# Substitutions in a minibinder against RNA polymerase subunit sigma-24

Target, sigma-24 from Actinomycetota (possibly a single domain): MIQAAIASLHTEQPTDWPQIAALYGELARLTDSPVVELNRAIAIAETHGPEAGPALIDRIALENSHYLHAARGELLRRAGHILEARTAYERALTLAHNYAERRLLQRRLAELT

Starting minibinder, 63 residues: MSEKEEKAFELLEKLIEKMSKQGGFISKEELKKAKEKLEEMKKNGEFNIEDEFFNFPLPRIMS

Here is the predicted structure of the unmutated complex.
């Protein structure tokens, strides 16, 4: 691993989701930003498993964000709650305006079938 | 910038550095743009943590 170790300085490290969640937690306190809170919830779900995310996301005042509903849908999908995941992705699709994001959401939704 | 804004900048810099070390999490292009945006905000004294640019890294994990 001599050459690979050097080339992998910053690309082979496991994702430190606990530290990312902690950093977002500090940032959320400083900014009172619901988007930062959402990113924190995602990092927590990556740390503790997808079941941990949806309840946190449900407390965030960002209902009109397609990003929130897409994240909720993905976590519910990973947790095996397929019908709930479909509902979340459908909500995200009703809110999304960007063509590329709509295509991604449509693909995710089709994959649930 | 206020003390809170300076602390928020430090946290954002740490987040970007940590994500760049995780490999594949954020592209080199996105990382460069994030660093340039932070420098611009620091130089101008403007801070907007809700800027879509800073909230992209986690959504891209779902891809």
């Amino acid at each position: 691993m001599i050459q690979a170790a050097i080339a992998s300085l910053h690309t082979e490290q496991p994702t430190d989701w606990p530290q990312i969640a902690a950093l977002y937690g500090e940032l959320a306190r400083l900014t009172d930003s619901p988007v930062v809170e959402l990113n924190r919830a995602i990092a927590i779900a990556e740390t503790h498993g997808p079941e941990a995310g949806p309840a946190l996301i449900d407390r965030i005042a960002l209902e009109n964000s397609h990003y929130l509903h897409a994240a909720r849908g993905e976590l519910l999908r990973r947790a095996g709650h397929i019908l709930e995941a479909r509902t979340a992705y459908e909500r995200a699709l009703t809110l999304a305006h960007n063509y590329a994001e709509r295509r991604l959401l449509q693909r995710r939704l089709a994959e649930l079938t | 910038m206020s003390e809170k804004e300076e602390k928020a900048f430090e946290l954002l810099e740490k987040l970007i550095e940590k994500m760049s070390k995780q490999g594949g999490f954020i592209s080199k292009e996105e990382l460069k743009k994030a660093k340039e945006k932070l420098e611009e905000m620091k130089k101008n004294g403007e801070f907007n943590i809700e800027d879509e640019f800073f909230n992209f890294p986690l959504p891209r994990i779902m891809s």

The site is largely helical. The binder's first helix lies along target Ile20, Leu23, Tyr24, Leu27 and Leu30, its loops reach target Trp17, Thr31 and Val36, and its third helix meets target Ile42, Ala70 and Arg108.

All structures and binding outcomes here are computed, and none has been measured. Each variant is built from and compared with the reference, the best design so far, initially the starting sequence.

## K4F, L15M and L58I

Binder Lys4 rests on target Leu30, binder Leu15 on target Ile20, Leu23 and Tyr24, and binder Leu58 on target Ile42. The variant is predicted to perform far worse than the reference. It cannot be placed reliably on the target, and no single substitution can be blamed.

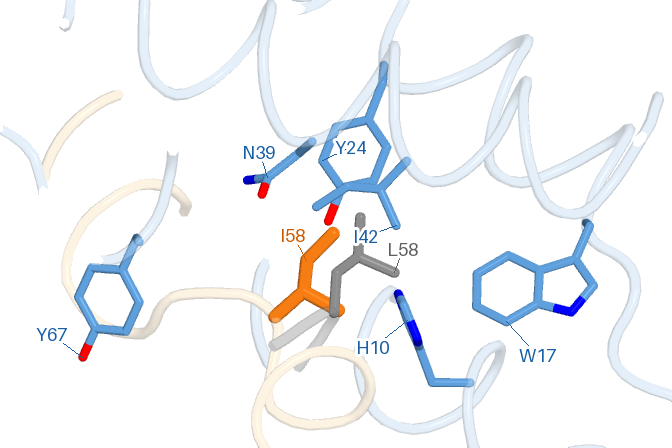
L58I near target Ile42 and Tyr67, with the old side chain gray, the new one orange and target residues blue. Dashes in these pictures mark polar contacts in a single prediction; the discussion ignores those that don't recur across predictions.

## E50V

Binder Glu50, in a loop, grazes target Ser33 and Pro34. With valine, predicted binding deteriorates. The binding mode becomes uncertain, so a preference for a polar side chain here is only an inference.

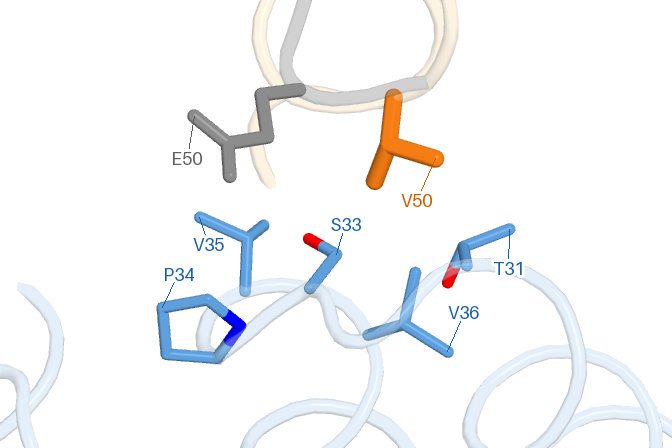
E50V beside target Ser33, Pro34 and Val35.

## F25L

Binder Phe25 packs from a loop against target Trp17. With leucine, affinity is expected to increase greatly, and this variant becomes the reference. Leucine keeps the contact, and its smaller, flexible side chain may fit the indole ring better. The gain comes despite losing the salt bridge between binder Lys18 and target Asp16.

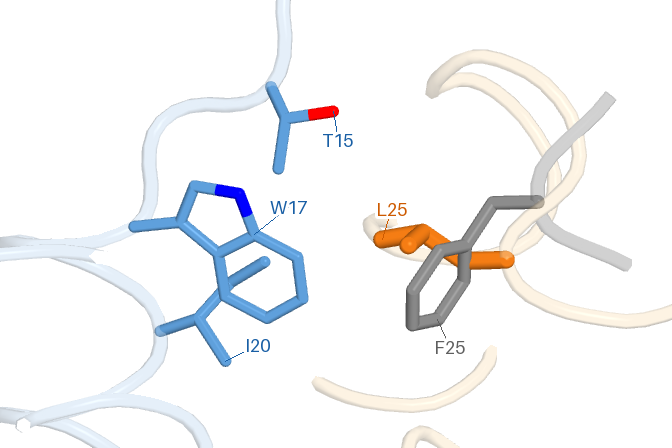
F25L with target Thr15, Trp17 and Ile20.

## A8L, K18E and M62H

Binder Ala8 touches target Leu30, and binder Lys18 lies against target Gln19, Ile20 and Leu23. Binder Met62 meets target Ala70 and, through its backbone, Arg108. The model suggests much lower affinity. Binder Leu8 additionally reaches target Leu27, but binder Glu18 approaches the like-charged target Asp16, and the histidine makes only glancing contacts. Repulsion and lost packing may both contribute.

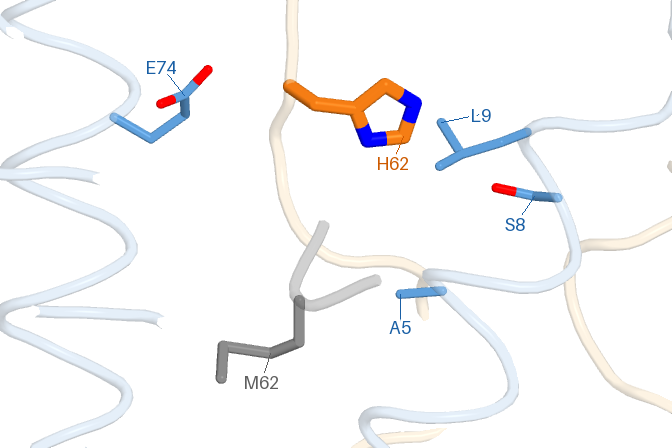
M62H near target Leu9 and Glu74, with the old binder laid onto the new pose.

## F47L

Binder Phe47, in a loop, leans on target Thr31. The computed effect of leucine on binding is strongly detrimental. No dependable complex emerges; the aromatic ring may be needed to reach the target or support the loop.

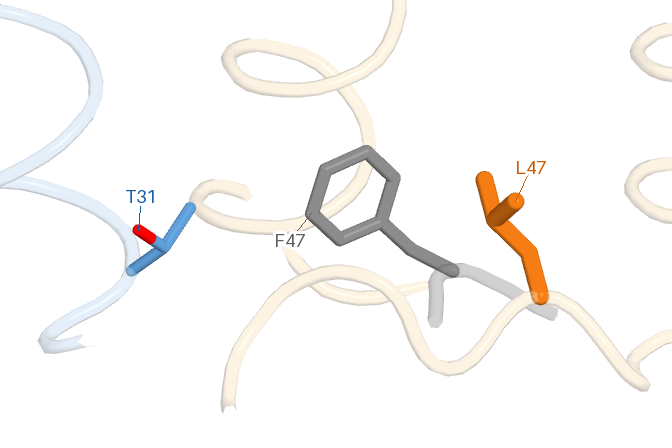
F47L beside target Thr31, superposed on the earlier design's pose.

## E52P

Binder Glu52 is a loop residue without a persistent target contact. The proline variant is predicted to bind less well than the reference. Proline gains no steady contact, and binder Phe47 leaves target Thr31, suggesting that the restricted backbone reshapes the loop.

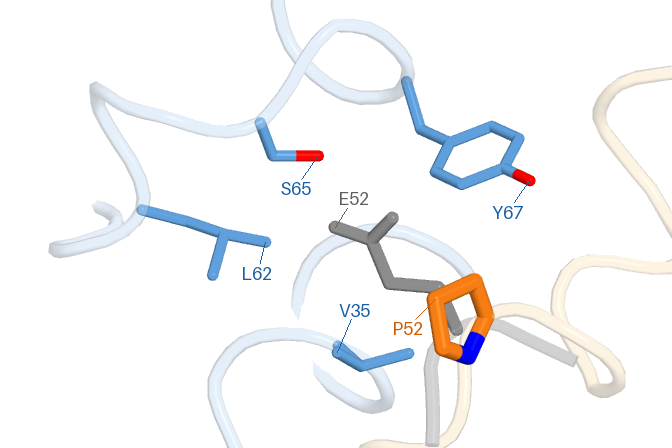
E52P with target Val35, Ser65 and Tyr67.

## L12Q

Binder Leu12, in the first helix, only brushes target Leu27. With glutamine, modelled binding deteriorates sharply. The new side chain skims target Tyr24 and Leu27, while binder Ile49 loses target Val36. A polar amide may disturb the hydrophobic packing that positions helix and loop.

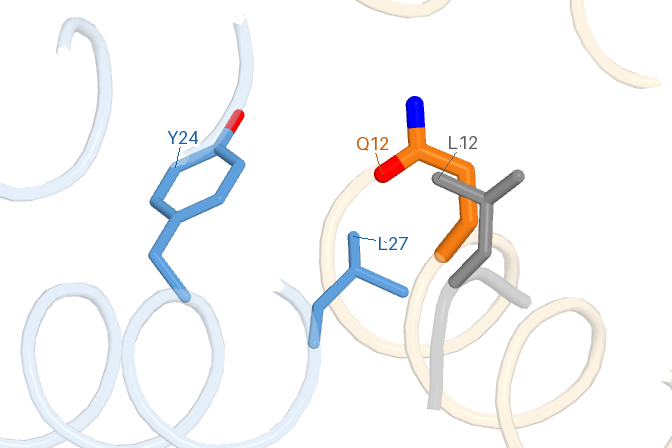
L12Q near target Tyr24 and Leu27.

## L15F

Binder Leu15 sits among target Ile20, Leu23 and Tyr24. With phenylalanine, affinity is expected to fall steeply. The variant has no well-defined placement, possibly because a larger, rigid ring fits this patch poorly despite being hydrophobic.

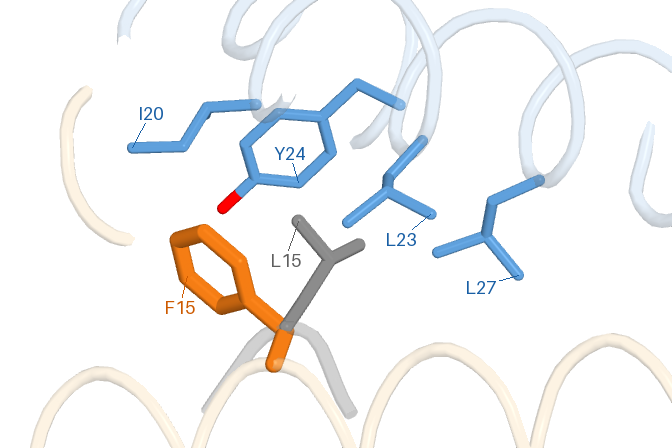
L15F among target Ile20, Leu23 and Tyr24, superposed on the earlier design's pose.

## K4Y

Binder Lys4, early in the first helix, packs against target Leu30. The model suggests that tyrosine lowers affinity. The ring scarcely reaches that leucine, so lysine's flexible aliphatic stem may cover it better.

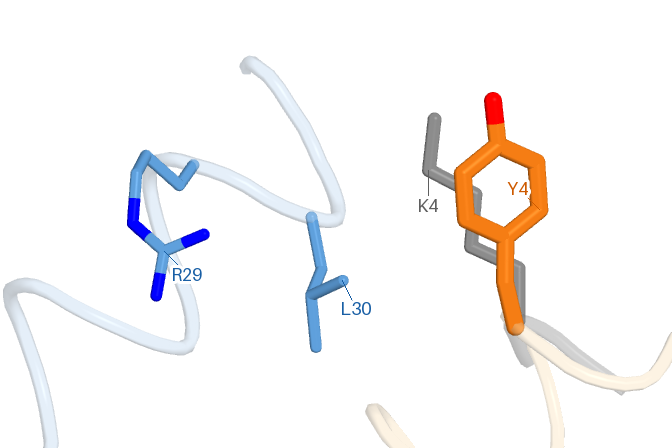
K4Y beside target Arg29 and Leu30.

## K14R, K18I and F56I

Binder Lys14 touches target Leu23, binder Lys18 meets target Gln19, Ile20 and Leu23, and binder loop residue Phe56 grazes target Tyr24 and Asn39. The predicted effect on binding is favorable, and all three substitutions join F25L in the reference.

Binder Arg14 retains target Leu23, and binder Ile18 retains target Gln19 and Ile20. Binder Ile56 nestles against target Trp17, Tyr24, Asn39 and Ile42, with backbone hydrogen bonds to target Asn39 and Tyr67. Nearby, the backbone of binder Phe54 gains a hydrogen bond to target Tyr24. The compact isoleucine plausibly lets this loop settle closer, although its contribution is not isolated.

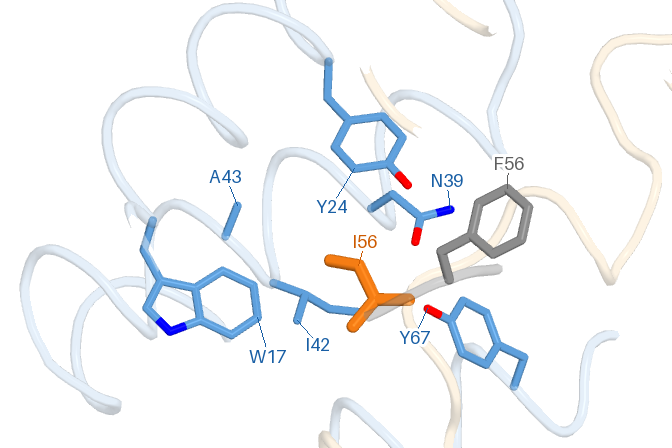
F56I among target Trp17, Tyr24, Asn39, Ile42 and Tyr67.

## G23S, L25P and F54Y

In the binder's loops, Gly23 and Phe54 make backbone hydrogen bonds to target Gln13 and Tyr24, respectively, and binder Leu25 touches target Trp17. The variant is predicted to perform much worse than the reference. Serine and proline keep those partners, but the binder shifts: its Tyr54 bonds to target Asn39 instead, and its Glu50 loses target Ser33 and Val35. Altered backbone preferences may drive the movement.

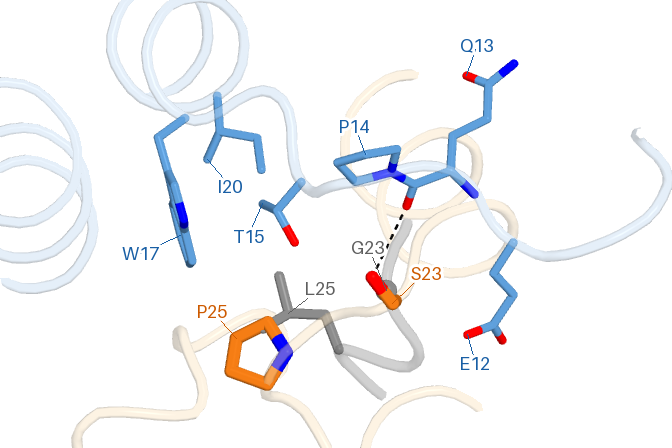
G23S and L25P near target Gln13, Thr15 and Trp17.

## Q22N

Binder Gln22, in a loop, rests on target Thr15 and hydrogen-bonds to the backbone of target Asp16. With asparagine, computed binding weakens. The residue stays against the threonine, adding a backbone hydrogen bond, but loses the aspartate, probably because its side chain is one methylene shorter.

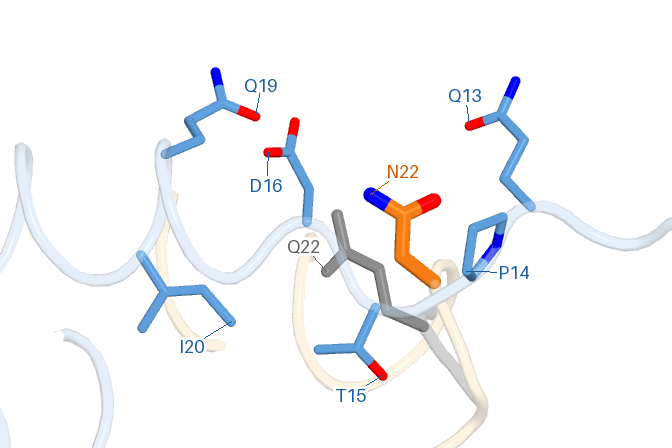
Q22N beside target Thr15 and Asp16.

## L15F, I18S and P59M

Binder Leu15 contacts target Ile20, Leu23 and Tyr24, binder Ile18 meets target Gln19 and Ile20, and binder Pro59, in the third helix, touches target Leu104. Affinity is expected to decrease greatly. Phenylalanine here keeps the leucine's partners, but neither serine nor methionine holds a steady contact, and binder Gln22 loses its hold. Lost packing may compound the cost of L15F seen alone.

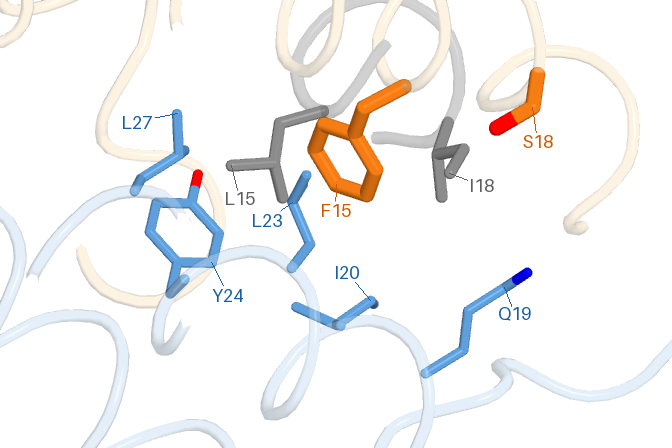
L15F and I18S with target Gln19, Ile20, Leu23 and Tyr24.

## M62L

In the current reference, binder Met62 lies among target Glu74, Tyr89, Leu104, Leu105 and Arg108. The model suggests that leucine leaves affinity far lower. It keeps the backbone hydrogen bond to target Arg108 but packs against target Ala70, Ala71 and Glu74, and the preceding binder loop loses contacts. Methionine's longer, unbranched chain seems better able to reach into this pocket.

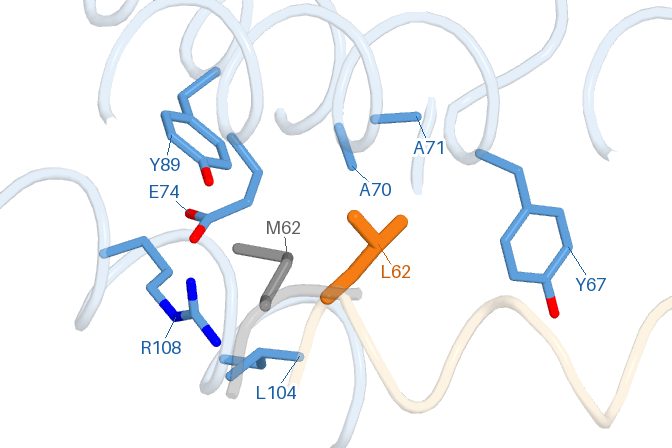
M62L among target Ala70, Glu74, Tyr89 and Arg108.

## R14K, I18E and Q22H

Binder Arg14 touches target Leu23, binder Ile18 meets target Gln19 and Ile20, and binder Gln22 engages target Thr15 and Asp16. The predicted effect on binding is detrimental. Lysine and glutamate preserve the packing, and histidine hydrogen-bonds to the backbone of target Pro14. Glutamate again sits near target Asp16, making repulsion a plausible but unisolated cause.

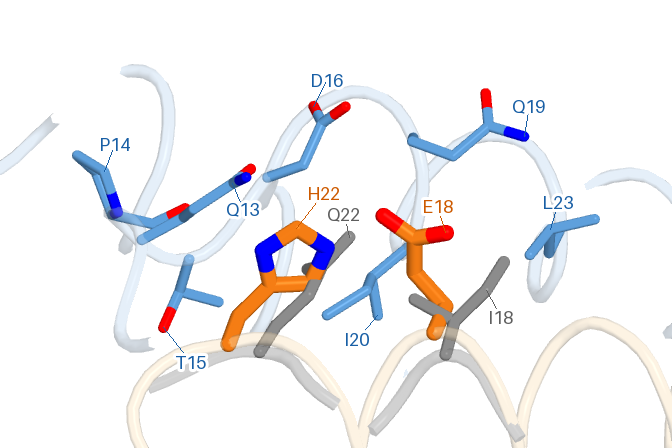
Q22H and I18E near target Pro14, Asp16 and Gln19.

## L11R, L12M and F54M

Binder Leu11 packs against target Glu26 and Leu27, binder Leu12 brushes the latter, and the backbone of binder Phe54 bonds to target Tyr24. The variant is predicted to fare far worse than the reference. Without a trustworthy complex, contacts cannot explain the result, though arginine may suit the neighboring target leucine poorly.

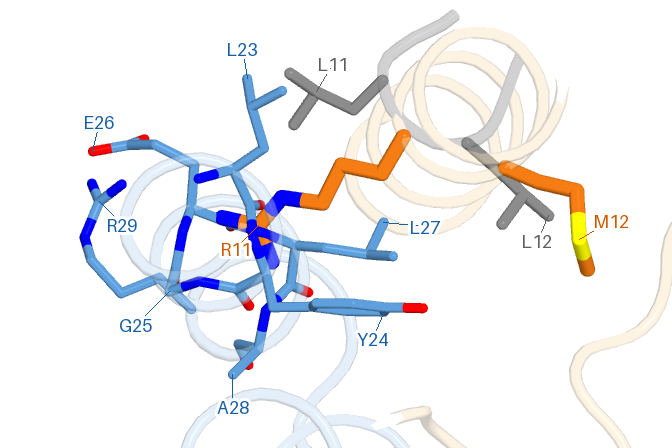
L11R and L12M near target Glu26 and Leu27, superposed on the earlier design's pose.

## F47L in the current reference

Binder Phe47 still rests on target Thr31. With leucine, modelled binding deteriorates. The shorter side chain makes no lasting contact, and binder Pro59 loses target Leu104. Both backgrounds thus suggest that the ring's reach matters.

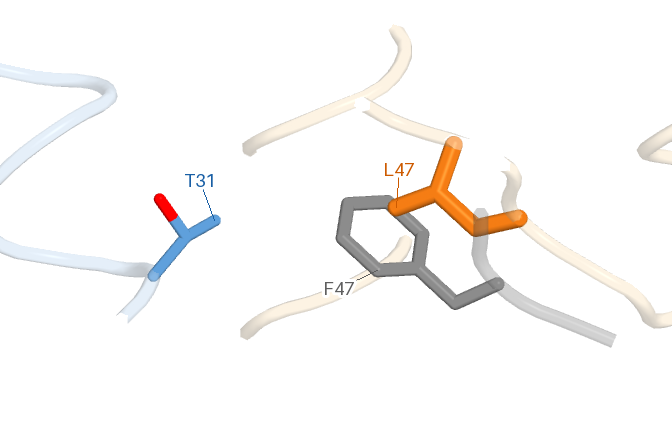
F47L beside target Thr31.

## I61F

Binder Ile61, in the third helix, contacts target Ile42, Tyr67 and Glu74, and its backbone bonds to target Arg78. With phenylalanine, affinity is expected to decrease. Of these partners only Ile42 remains, and binder Glu50, Phe54 and Asn55 lose contacts, suggesting that the bulkier ring unsettles the adjoining loop.

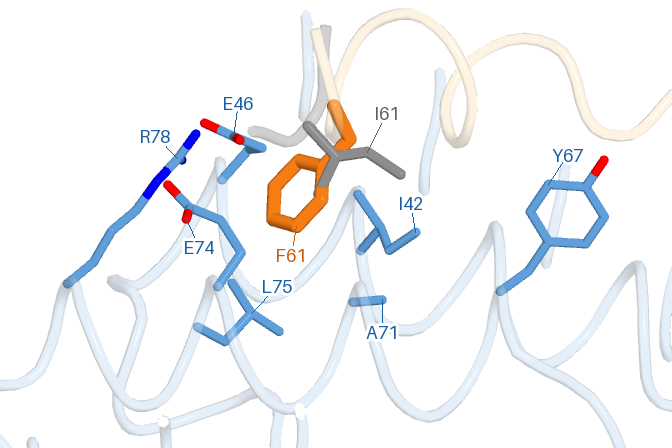
I61F among target Ile42, Tyr67, Glu74 and Arg78.

## The resulting design and the target's preferences

The best design carries K14R, K18I, F25L and F56I. Its interface is modelled with confidence, and it is predicted to bind far better than the starting sequence.

Final sequence: MSEKEEKAFELLERLIEIMSKQGGLISKEELKKAKEKLEEMKKNGEFNIEDEFFNIPLPRIMS

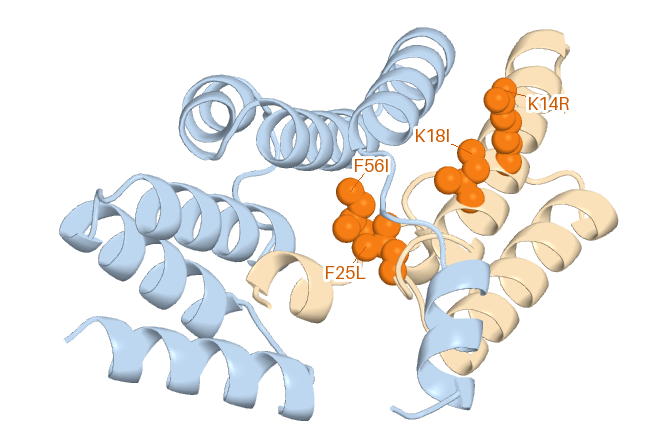
The final complex, with the target pale blue, the binder pale orange and side chains that differ from the start as orange spheres.

The predictions favor closely fitting aliphatic side chains over added bulk. Binder Leu11, Leu15, Ile18 and Ile49 cover the target helix bearing Ile20, Leu23 and Leu27, with nonpolar binder Leu12 apparently in support. Target Trp17 is best served by leucine at binder position 25, the only substitution favorable in a single test, and also meets binder Ile56. In the third helix, binder Ile61 suits target Ile42 and Tyr67, and the long binder Met62 suits the pocket around target Tyr89 and Leu105.

At the edges, the predictions favor keeping binder Lys4 against target Leu30, binder Gln22 within reach of the target Asp16 backbone, aromatic binder Phe47 on target Thr31, and binder Glu50 hydrogen-bonded to target Ser33. They disfavor the aromatic rings tried at binder positions 4, 15 and 61, glutamine at 12, proline at 52 and, on evidence from combined substitutions only, a negative charge at 18.